Biochemist: The target is pyruvate kinase from Enterobacterales, the enzyme that catalyzes the last step of glycolysis. Our binder is a helical miniprotein of 71 residues.

Target sequence: MQPWRAFCLGAEKIPSINVSKHRLDVQFDNVEEAIAMSAMYAANHLKGVTAIITMTESGRTALMTSRISSGLPIFAMSRHERTLNLTALYRGVTPVHFDSANDGVAAASEAVNLLRDKGYLMSGDLVIVTQGDVMSTVGSTNTTRILTVE

Starting binder: SLVKKILKILIEGYLEYDFSANEMKDILESAKEKYEGTEAGKELERIFNEAKKYDSKEEIINVLSEKEREQ

In silico complex, binder last:
């Protein structure tokens, strides 16, 4: 069983004391899993979060977050049609085409603004974004960012 | 067919991104859930039940490829 699956199963079926201990003991094989878990922990524990945005080349982060249910909509944003088609298969995930020359916070803000302009988000919404340092690099998701939609 | 399209998407994702056995099972499980109650969902469930017998990504991709051709 993958560590994040055990983490999710524990959270859903174990009393709160045992869930807290179980979550803290889980170890992940890679950075992407850890980032997905950090995003989902924040989504489940920070009041007022309305959406999760994954900027992803492979769709792995979108898959991981979709399997750890928070009840929130997940937006999988990518320039690659293959990734959009793949993430369309995931529970609670809406694929959105996004291609940007920006990196870091500028790319995150641009993505969030695009979703607002499309009517998916409202100004004032609190959202969680996962991304890498460089938009063009596969397998590089290393950041969980918390933003208020402008 | 819808099932054929879904299996092609998963196979192509595996070839491009080298998904693990568990990742392929997760994606297939999610697809079957999305189409639950339809003929496509019933077929995806049969494929998922066959694929989950294996822990090797090579064996799983072989199952998916065979089922894709059968569609």
């Amino acid at each position: 069983m993958q560590p994040w699956r055990a983490f999710c199963l524990g959270a859903e079926k174990i009393p709160s004391i045992n869930v807290s201990k179980h979550r803290l003991d889980v170890q992940f094989d890679n950075v992407e899993e850890a980032i997905a878990m950090s995003a989902m922990y924040a989504a489940n524990h920070l009041k007022g979060v309305t959406a999760i945005i994954t900027m992803t080349e492979s769709g792995r982060t979108a898959l991981m977050t979709s399997r750890i249910s928070s009840g929130l909509p997940i937006f999988a944003m990518s320039r690659h049609e293959r990734t959009l088609n793949l993430t369309a298969l995931y529970r609670g995930v809406t694929p959105v085409h996004f291609d940007s020359a920006n990196d870091g916070v500028a790319a995150a803000s641009e993505a969030v603004n695009l979703l607002r302009d499309k009517g998916y988000l409202m100004s004032g919404d609190l959202v969680i974004v996962t991304q890498g340092d460089v938009m063009s690099t596969v397998g590089s998701t290393n950041t969980t960012r918390i933003l208020t939609v402008e | 067919s819808l099932v054929k399209k879904i299996l092609k998407i998963l196979i192509e994702g595996y070839l491009e991104y080298d998904f693990s056995a568990n990742e392929m099972k997760d994606i297939l499980e999610s697809a079957k859930e999305k189409y639950e109650g339809t003929e496509a969902g019933k077929e995806l469930e049969r494929i998922f039940n066959e694929a989950k017998k294996y822990d090797s990504k090579e064996e799983i991709i072989n199952v998916l490829s065979e089922k894709e051709r059968e569609q």

What is the site like?

Structural biologist: It combines a hydrophobic patch, target L63, L86, L89 and Y90, with the arginines R60, R67, R82 and R91. Every structure here, and every verdict on whether a mutation helps, hurts or changes nothing, is computed rather than measured. Each mutant is compared with its parent, the best binder so far.

Biochemist: What happens with I9G/S20L, in the first helix and the following loop?

Structural biologist: The modelled interaction gets weaker. I9 rests against target N85 and L86, which glycine only grazes. L20 gains a contact with target L86 that serine lacks, but the binder shifts. Glycine may also loosen the helix, though neither mutation is tested alone.

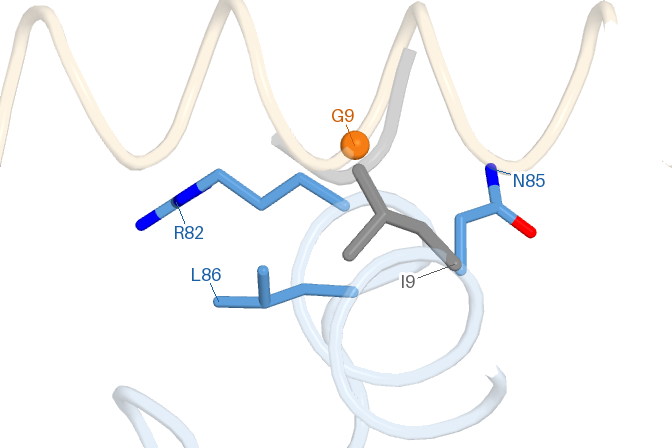
I9G near target R82, N85 and L86, with the parent overlaid on the new pose, the old side chain gray, the new residue orange and target residues blue. Here and below, any dashes link polar atoms that lie close in one sampled model; a bond that most other predictions lack is treated as absent in the text.

Biochemist: And F19S, in that loop?

Structural biologist: It is predicted to destabilize the complex. The phenyl ring lies against target R60 and L86, while serine holds neither. Binder Y17 and D18 also lose backbone hydrogen bonds to target R60, suggesting that the ring helps position the loop.

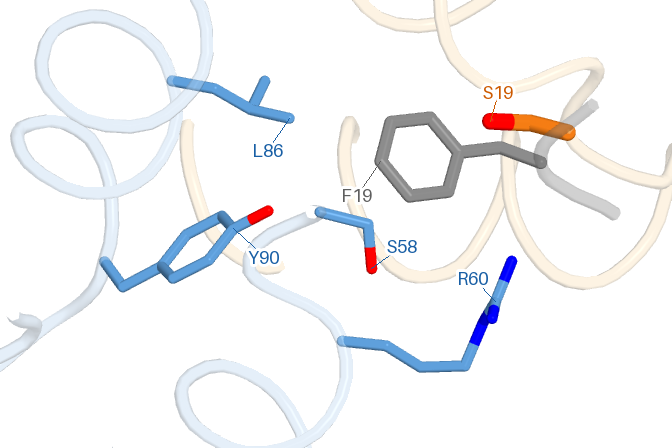
F19S with target S58, R60, L86 and Y90.

Biochemist: What about F19L/N22H, which also alters the second helix?

Structural biologist: Predicted binding is essentially unchanged, so the parent stays. Leucine only brushes target R60 and loses L86, while binder I27 picks up target L89. Position 22 makes no lasting contact either way. Perhaps leucine's hydrophobic bulk supports the loop better than serine does.

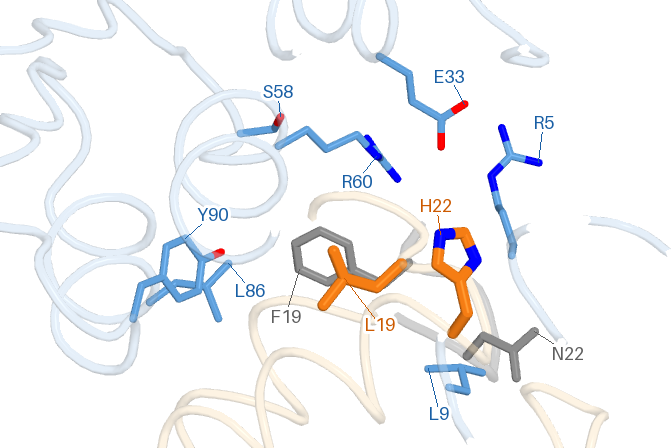
F19L/N22H with target residues including R60, L86 and Y90.

Biochemist: How does E16D/F19H fare, where the first helix meets the loop?

Structural biologist: The calculation disfavors it. D16 keeps the salt bridge to target R82. The more polar histidine ring retains target L86 but leaves R60, and binder Y17 loses its hydrogen bond to the backbone of target E57. Either mutation could contribute.

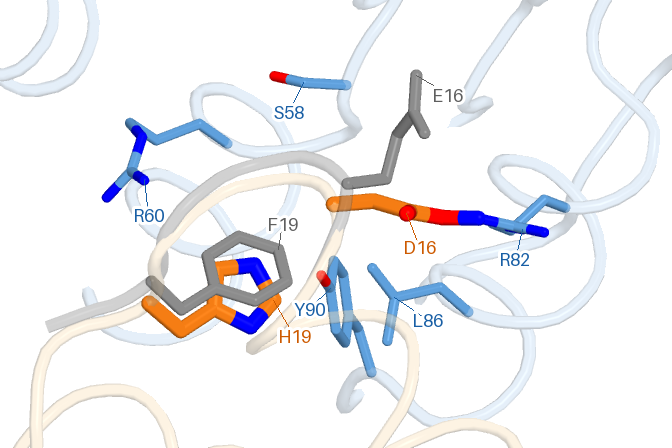
E16D/F19H with target R60, R82 and L86.

Biochemist: And S30N, in the second helix?

Structural biologist: It weakens the modelled interaction. Serine hydrogen-bonds to the target backbone at L89 and R91, whereas asparagine simply leans on target Y90 and R91. It may be covering its polar amide without finding a partner for it.

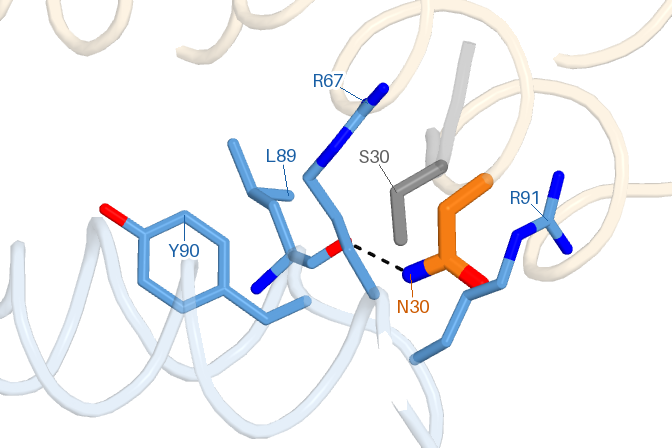
S30N with target R67, L89, Y90 and R91.

Biochemist: What does I27Y do, one turn earlier?

Structural biologist: It is predicted to destabilize the complex greatly. Isoleucine nestles among target L63, L86 and Y90. Tyrosine instead meets target L89 and Y90, the binder moves, and its E16 loses the salt bridge to target R82. The ring is probably too large for this hydrophobic spot.

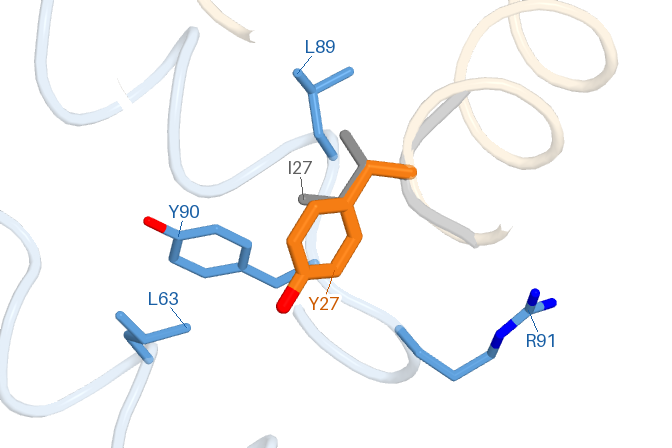
I27Y near target L63, L89, Y90 and R91, with the parent overlaid on the new pose.

Biochemist: What about E16D alone?

Structural biologist: The modelled interaction weakens. The salt bridge to target R82 survives, but binder Y17 no longer lies against target E57 and R82. Since the charge is unchanged, glutamate's extra reach seems to matter.

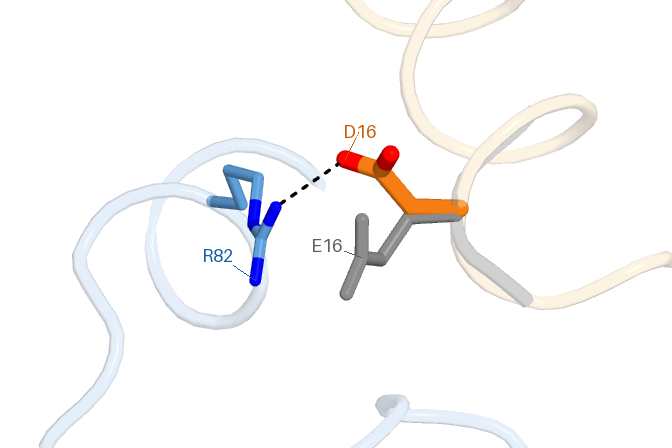
E16D with target R82.

Biochemist: And I9F/F19I?

Structural biologist: The calculation strongly disfavors it. In the parent, I9 touches target N85 and L86, and F19 touches target R60 and L86. The mutant cannot be placed reliably, so its contacts are unknown. Keeping both positions hydrophobic is apparently not enough.

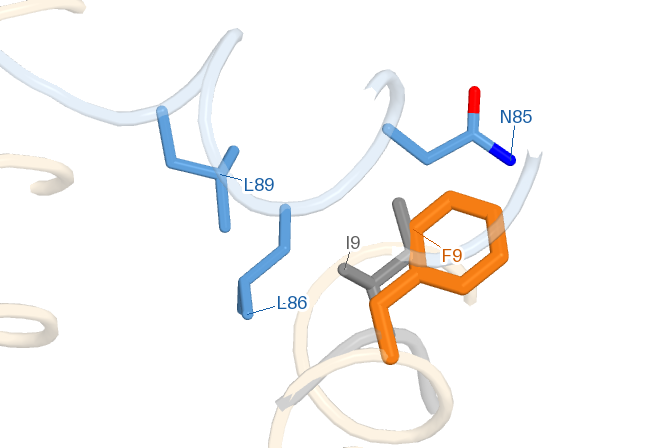
I9F near target N85, L86 and L89, with the mutant overlaid on the parent's pose.

Biochemist: How about I6L/N22T, in the first and second helices?

Structural biologist: This pair is predicted to destabilize the complex. Leucine touches target L89 just as isoleucine does, and position 22 still has no stable partner. The contacts don't explain the loss.

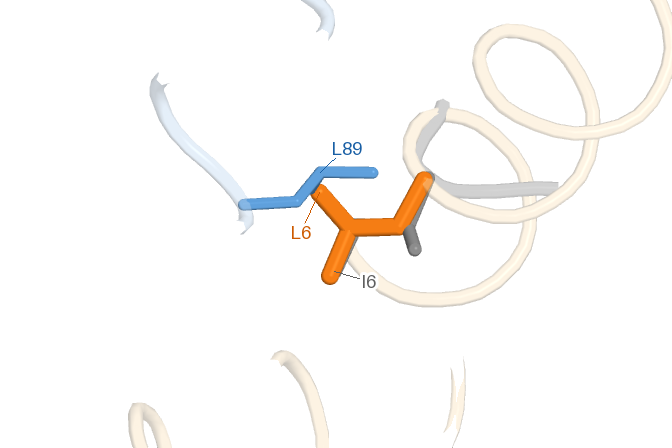
I6L with target L89.

Biochemist: What comes of D18W/E23Y, in the loop and second helix?

Structural biologist: The modelled interaction gets much weaker, with no dependable binding arrangement. Both original residues hold target R60, D18 through a backbone hydrogen bond and E23 through a salt bridge. Replacing two acids with bulky aromatics plausibly spoils both charge pairing and fit.

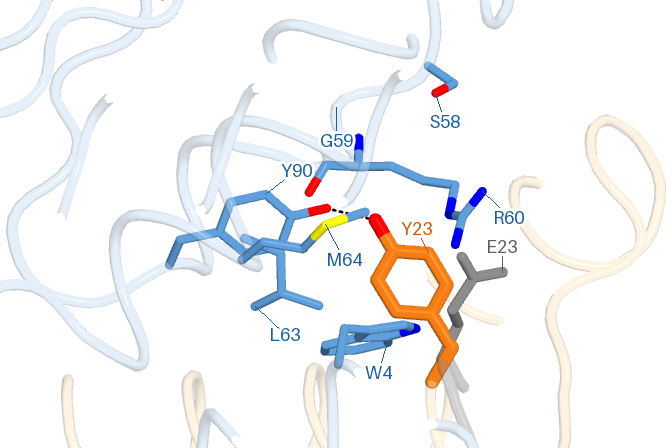
E23Y with target residues including R60, L63 and M64.

Biochemist: And I9T/S30V?

Structural biologist: It is predicted to stabilize the complex and becomes the parent. Valine trades serine's hydrogen bonds for packing against target L63, R67 and Y90. Threonine keeps target N85 and exchanges L86 for L89, which binder L10 now touches too. Better coverage of the hydrophobic patch is a likely reason, but the credit cannot be divided.

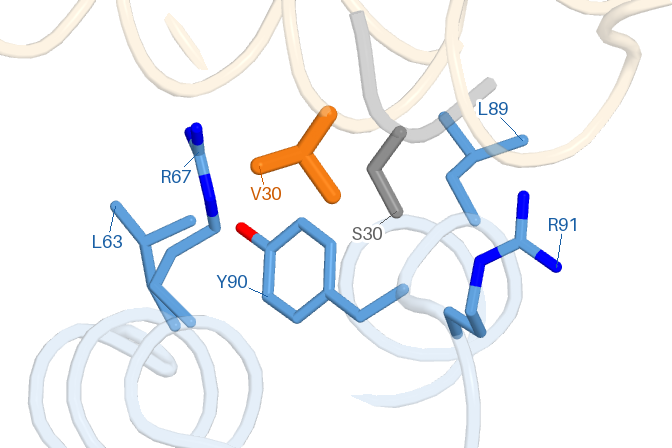
S30V with target L63, R67, L89, Y90 and R91.

Biochemist: From that parent, what does F19E/A31W do?

Structural biologist: It is heavily disfavored by the calculation, and its placement is uncertain. It removes the ring lying on target R60 and L86, and puts tryptophan in the second helix where alanine just reaches target L89. Lost hydrophobic contact and crowding are both possible causes.

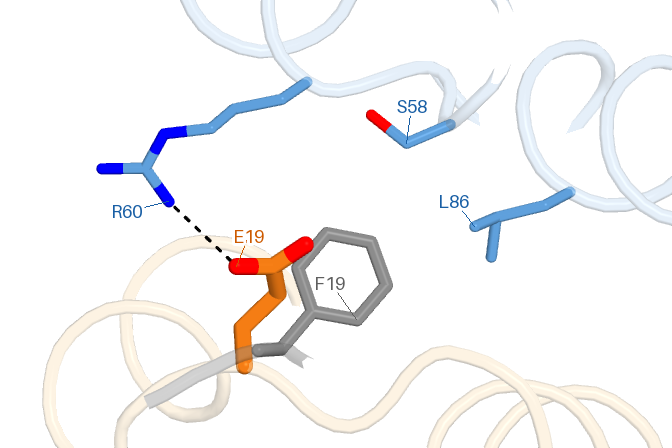
F19E with target S58, R60 and L86.

Biochemist: And E12Q/G13W, in the first helix?

Structural biologist: A large destabilization is predicted, again without a trustworthy pose. In the parent, E12 lies along target R82, and G13 skims target R82 and L86. Tryptophan may not fit that gap, and glutamine removes a negative charge beside the arginine.

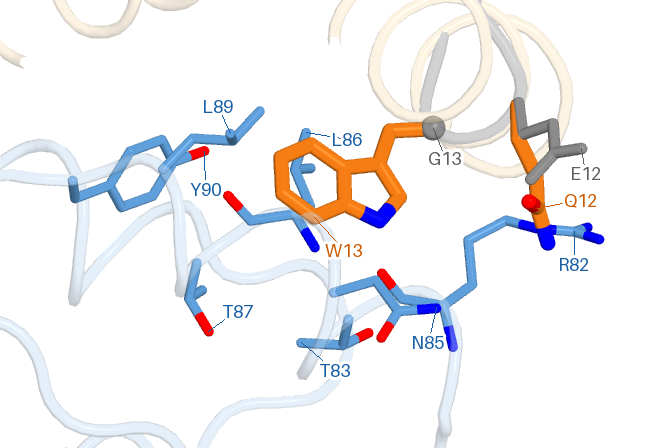
E12Q/G13W near target R82, N85 and L86, with the mutant overlaid on the parent's pose.

Biochemist: What about K4R/N22Q, in the first and second helices?

Structural biologist: The calculation favors it, so both mutations carry forward. N22 grazes target Q2, but neither new residue engages the target consistently. Elsewhere, binder D26 settles against target L63 and R67, and binder E33 swaps a backbone hydrogen bond for a salt bridge with target R91. The benefit looks indirect.

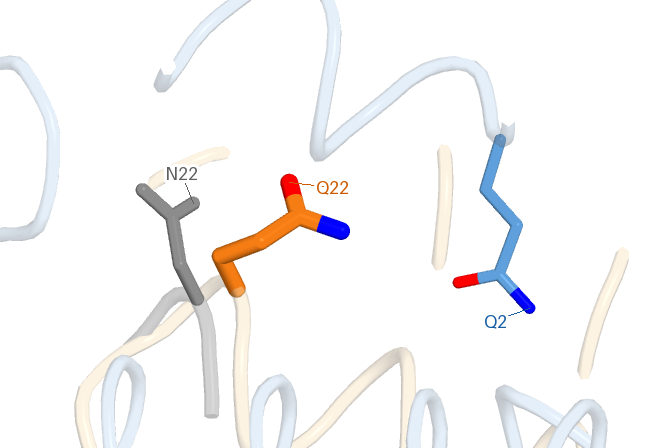
N22Q with target Q2.

Biochemist: How does V30M/K34Y do, along the second helix?

Structural biologist: The modelled interaction becomes far weaker. Methionine keeps valine's partners and adds target S66, but tyrosine loses lysine's hydrogen bond to the backbone of target A88 and its contact with L89. The binder shifts, and its T9 and L10 also leave target L89. The added bulk may pry it off the patch.

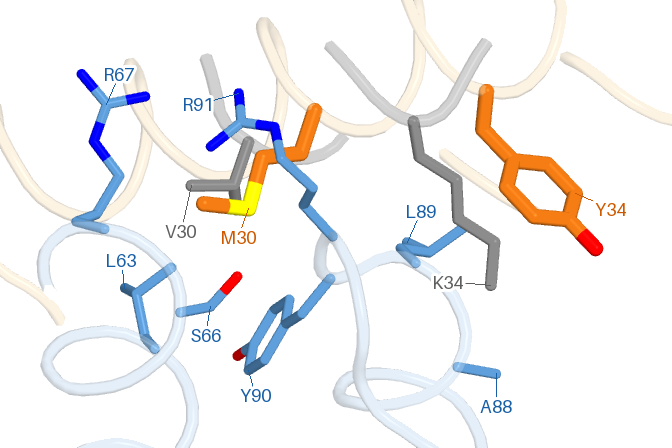
V30M/K34Y with target L63, S66, R67, A88 and L89.

Biochemist: And G13P/A40D, in the first and third helices?

Structural biologist: It is predicted to destabilize the complex severely. Proline loses glycine's light touch on target R82 and L86, while position 40 stays out of the interface. Binder T9 and L10 let go of target L89, consistent with proline distorting their helix, although A40D could contribute.

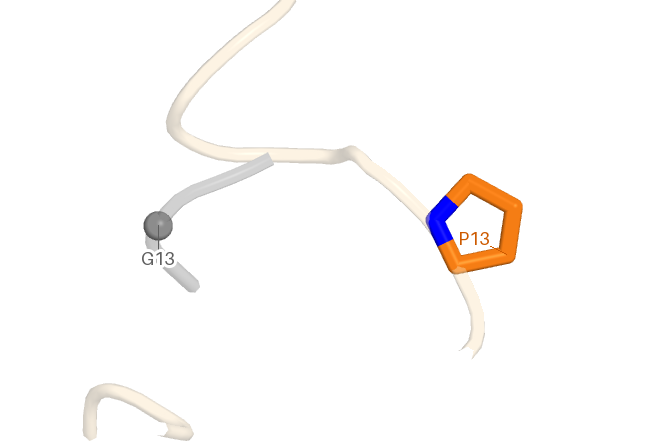
G13P with the parent overlaid on the new pose and no target residue near enough to draw.

Biochemist: What does E16Y give?

Structural biologist: A much weaker modelled interaction. Tyrosine still lies against target R82 but cannot form glutamate's salt bridge. Despite some new contacts nearby, binder T9 and L10 lose target L89. Together with E16D, this suggests that both charge and length matter here.

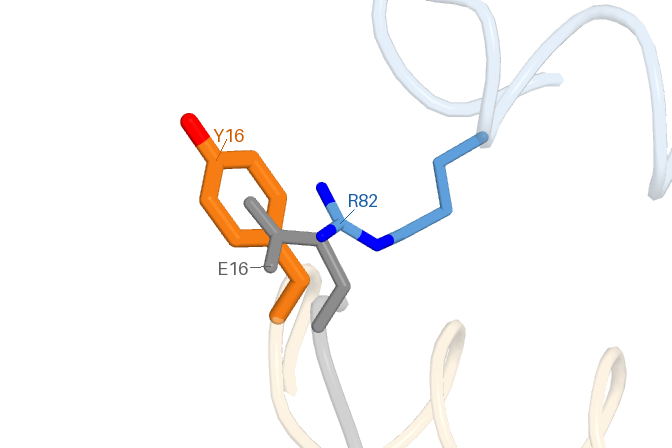
E16Y with target R82.

Biochemist: And K67Y, in the binder's fourth helix?

Structural biologist: The modelled interaction gets stronger, and the mutation is kept. Neither side chain has a steady target partner, so the effect is presumably indirect. Binder V30 gains contact with target S66 and a backbone-to-backbone hydrogen bond with target R91, and binder Y35 reaches target L89. Binder E29 loses its salt bridge to target R67.

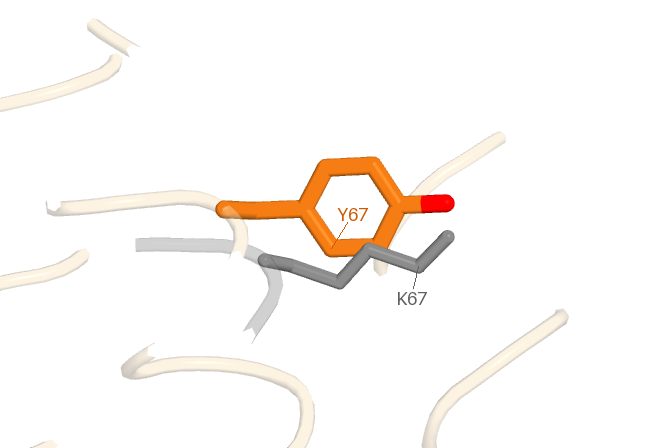
K67Y, with no target residue near enough to draw.

Biochemist: Which design comes out best overall?

Structural biologist: The one carrying K4R/I9T/N22Q/S30V/K67Y, which the calculation favors by a wide margin over the start, with a confidently predicted interface.

Final binder: SLVRKILKTLIEGYLEYDFSAQEMKDILEVAKEKYEGTEAGKELERIFNEAKKYDSKEEIINVLSEYEREQ

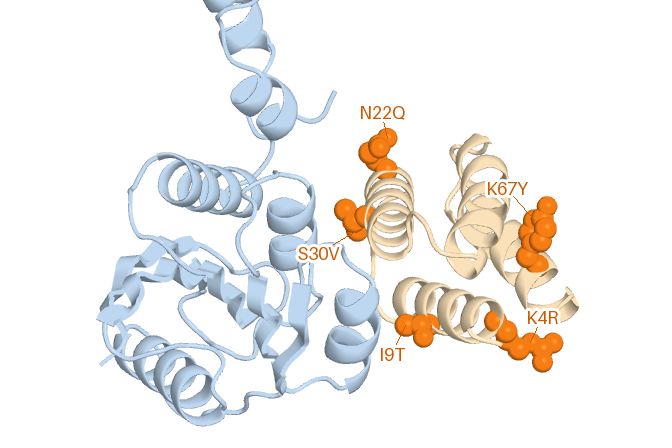
The whole final complex, with the target pale blue, the binder pale orange and the side chains that differ from the start as orange spheres.

Biochemist: So what does this target want from a binder?

Structural biologist: The predictions favor compact hydrophobic side chains on the patch: binder I27 and V30 against target L63 and Y90, and binder I6 and L10, alongside the small T9, against target L89. In the binder's loop, F19 covers target R60 and L86, though leucine appears tolerable. Binder Y17 adds hydrogen bonds to target E57 and T83, and binder K34 adds one to target A88.

Around that core, they favor acids facing the arginines: binder E12 and E16 at target R82, binder E23 at target R60, binder D26 at target R67, and binder E33 at target R91.

In the binder, they disfavor shortening E16 or making it aromatic, serine at 19, tyrosine at 27 and asparagine at 30. Other polar residues at 19, tryptophan or proline at 13, and added bulk at 9, 18, 23, 30, 31 or 34 also look risky, though that evidence comes only from paired mutations.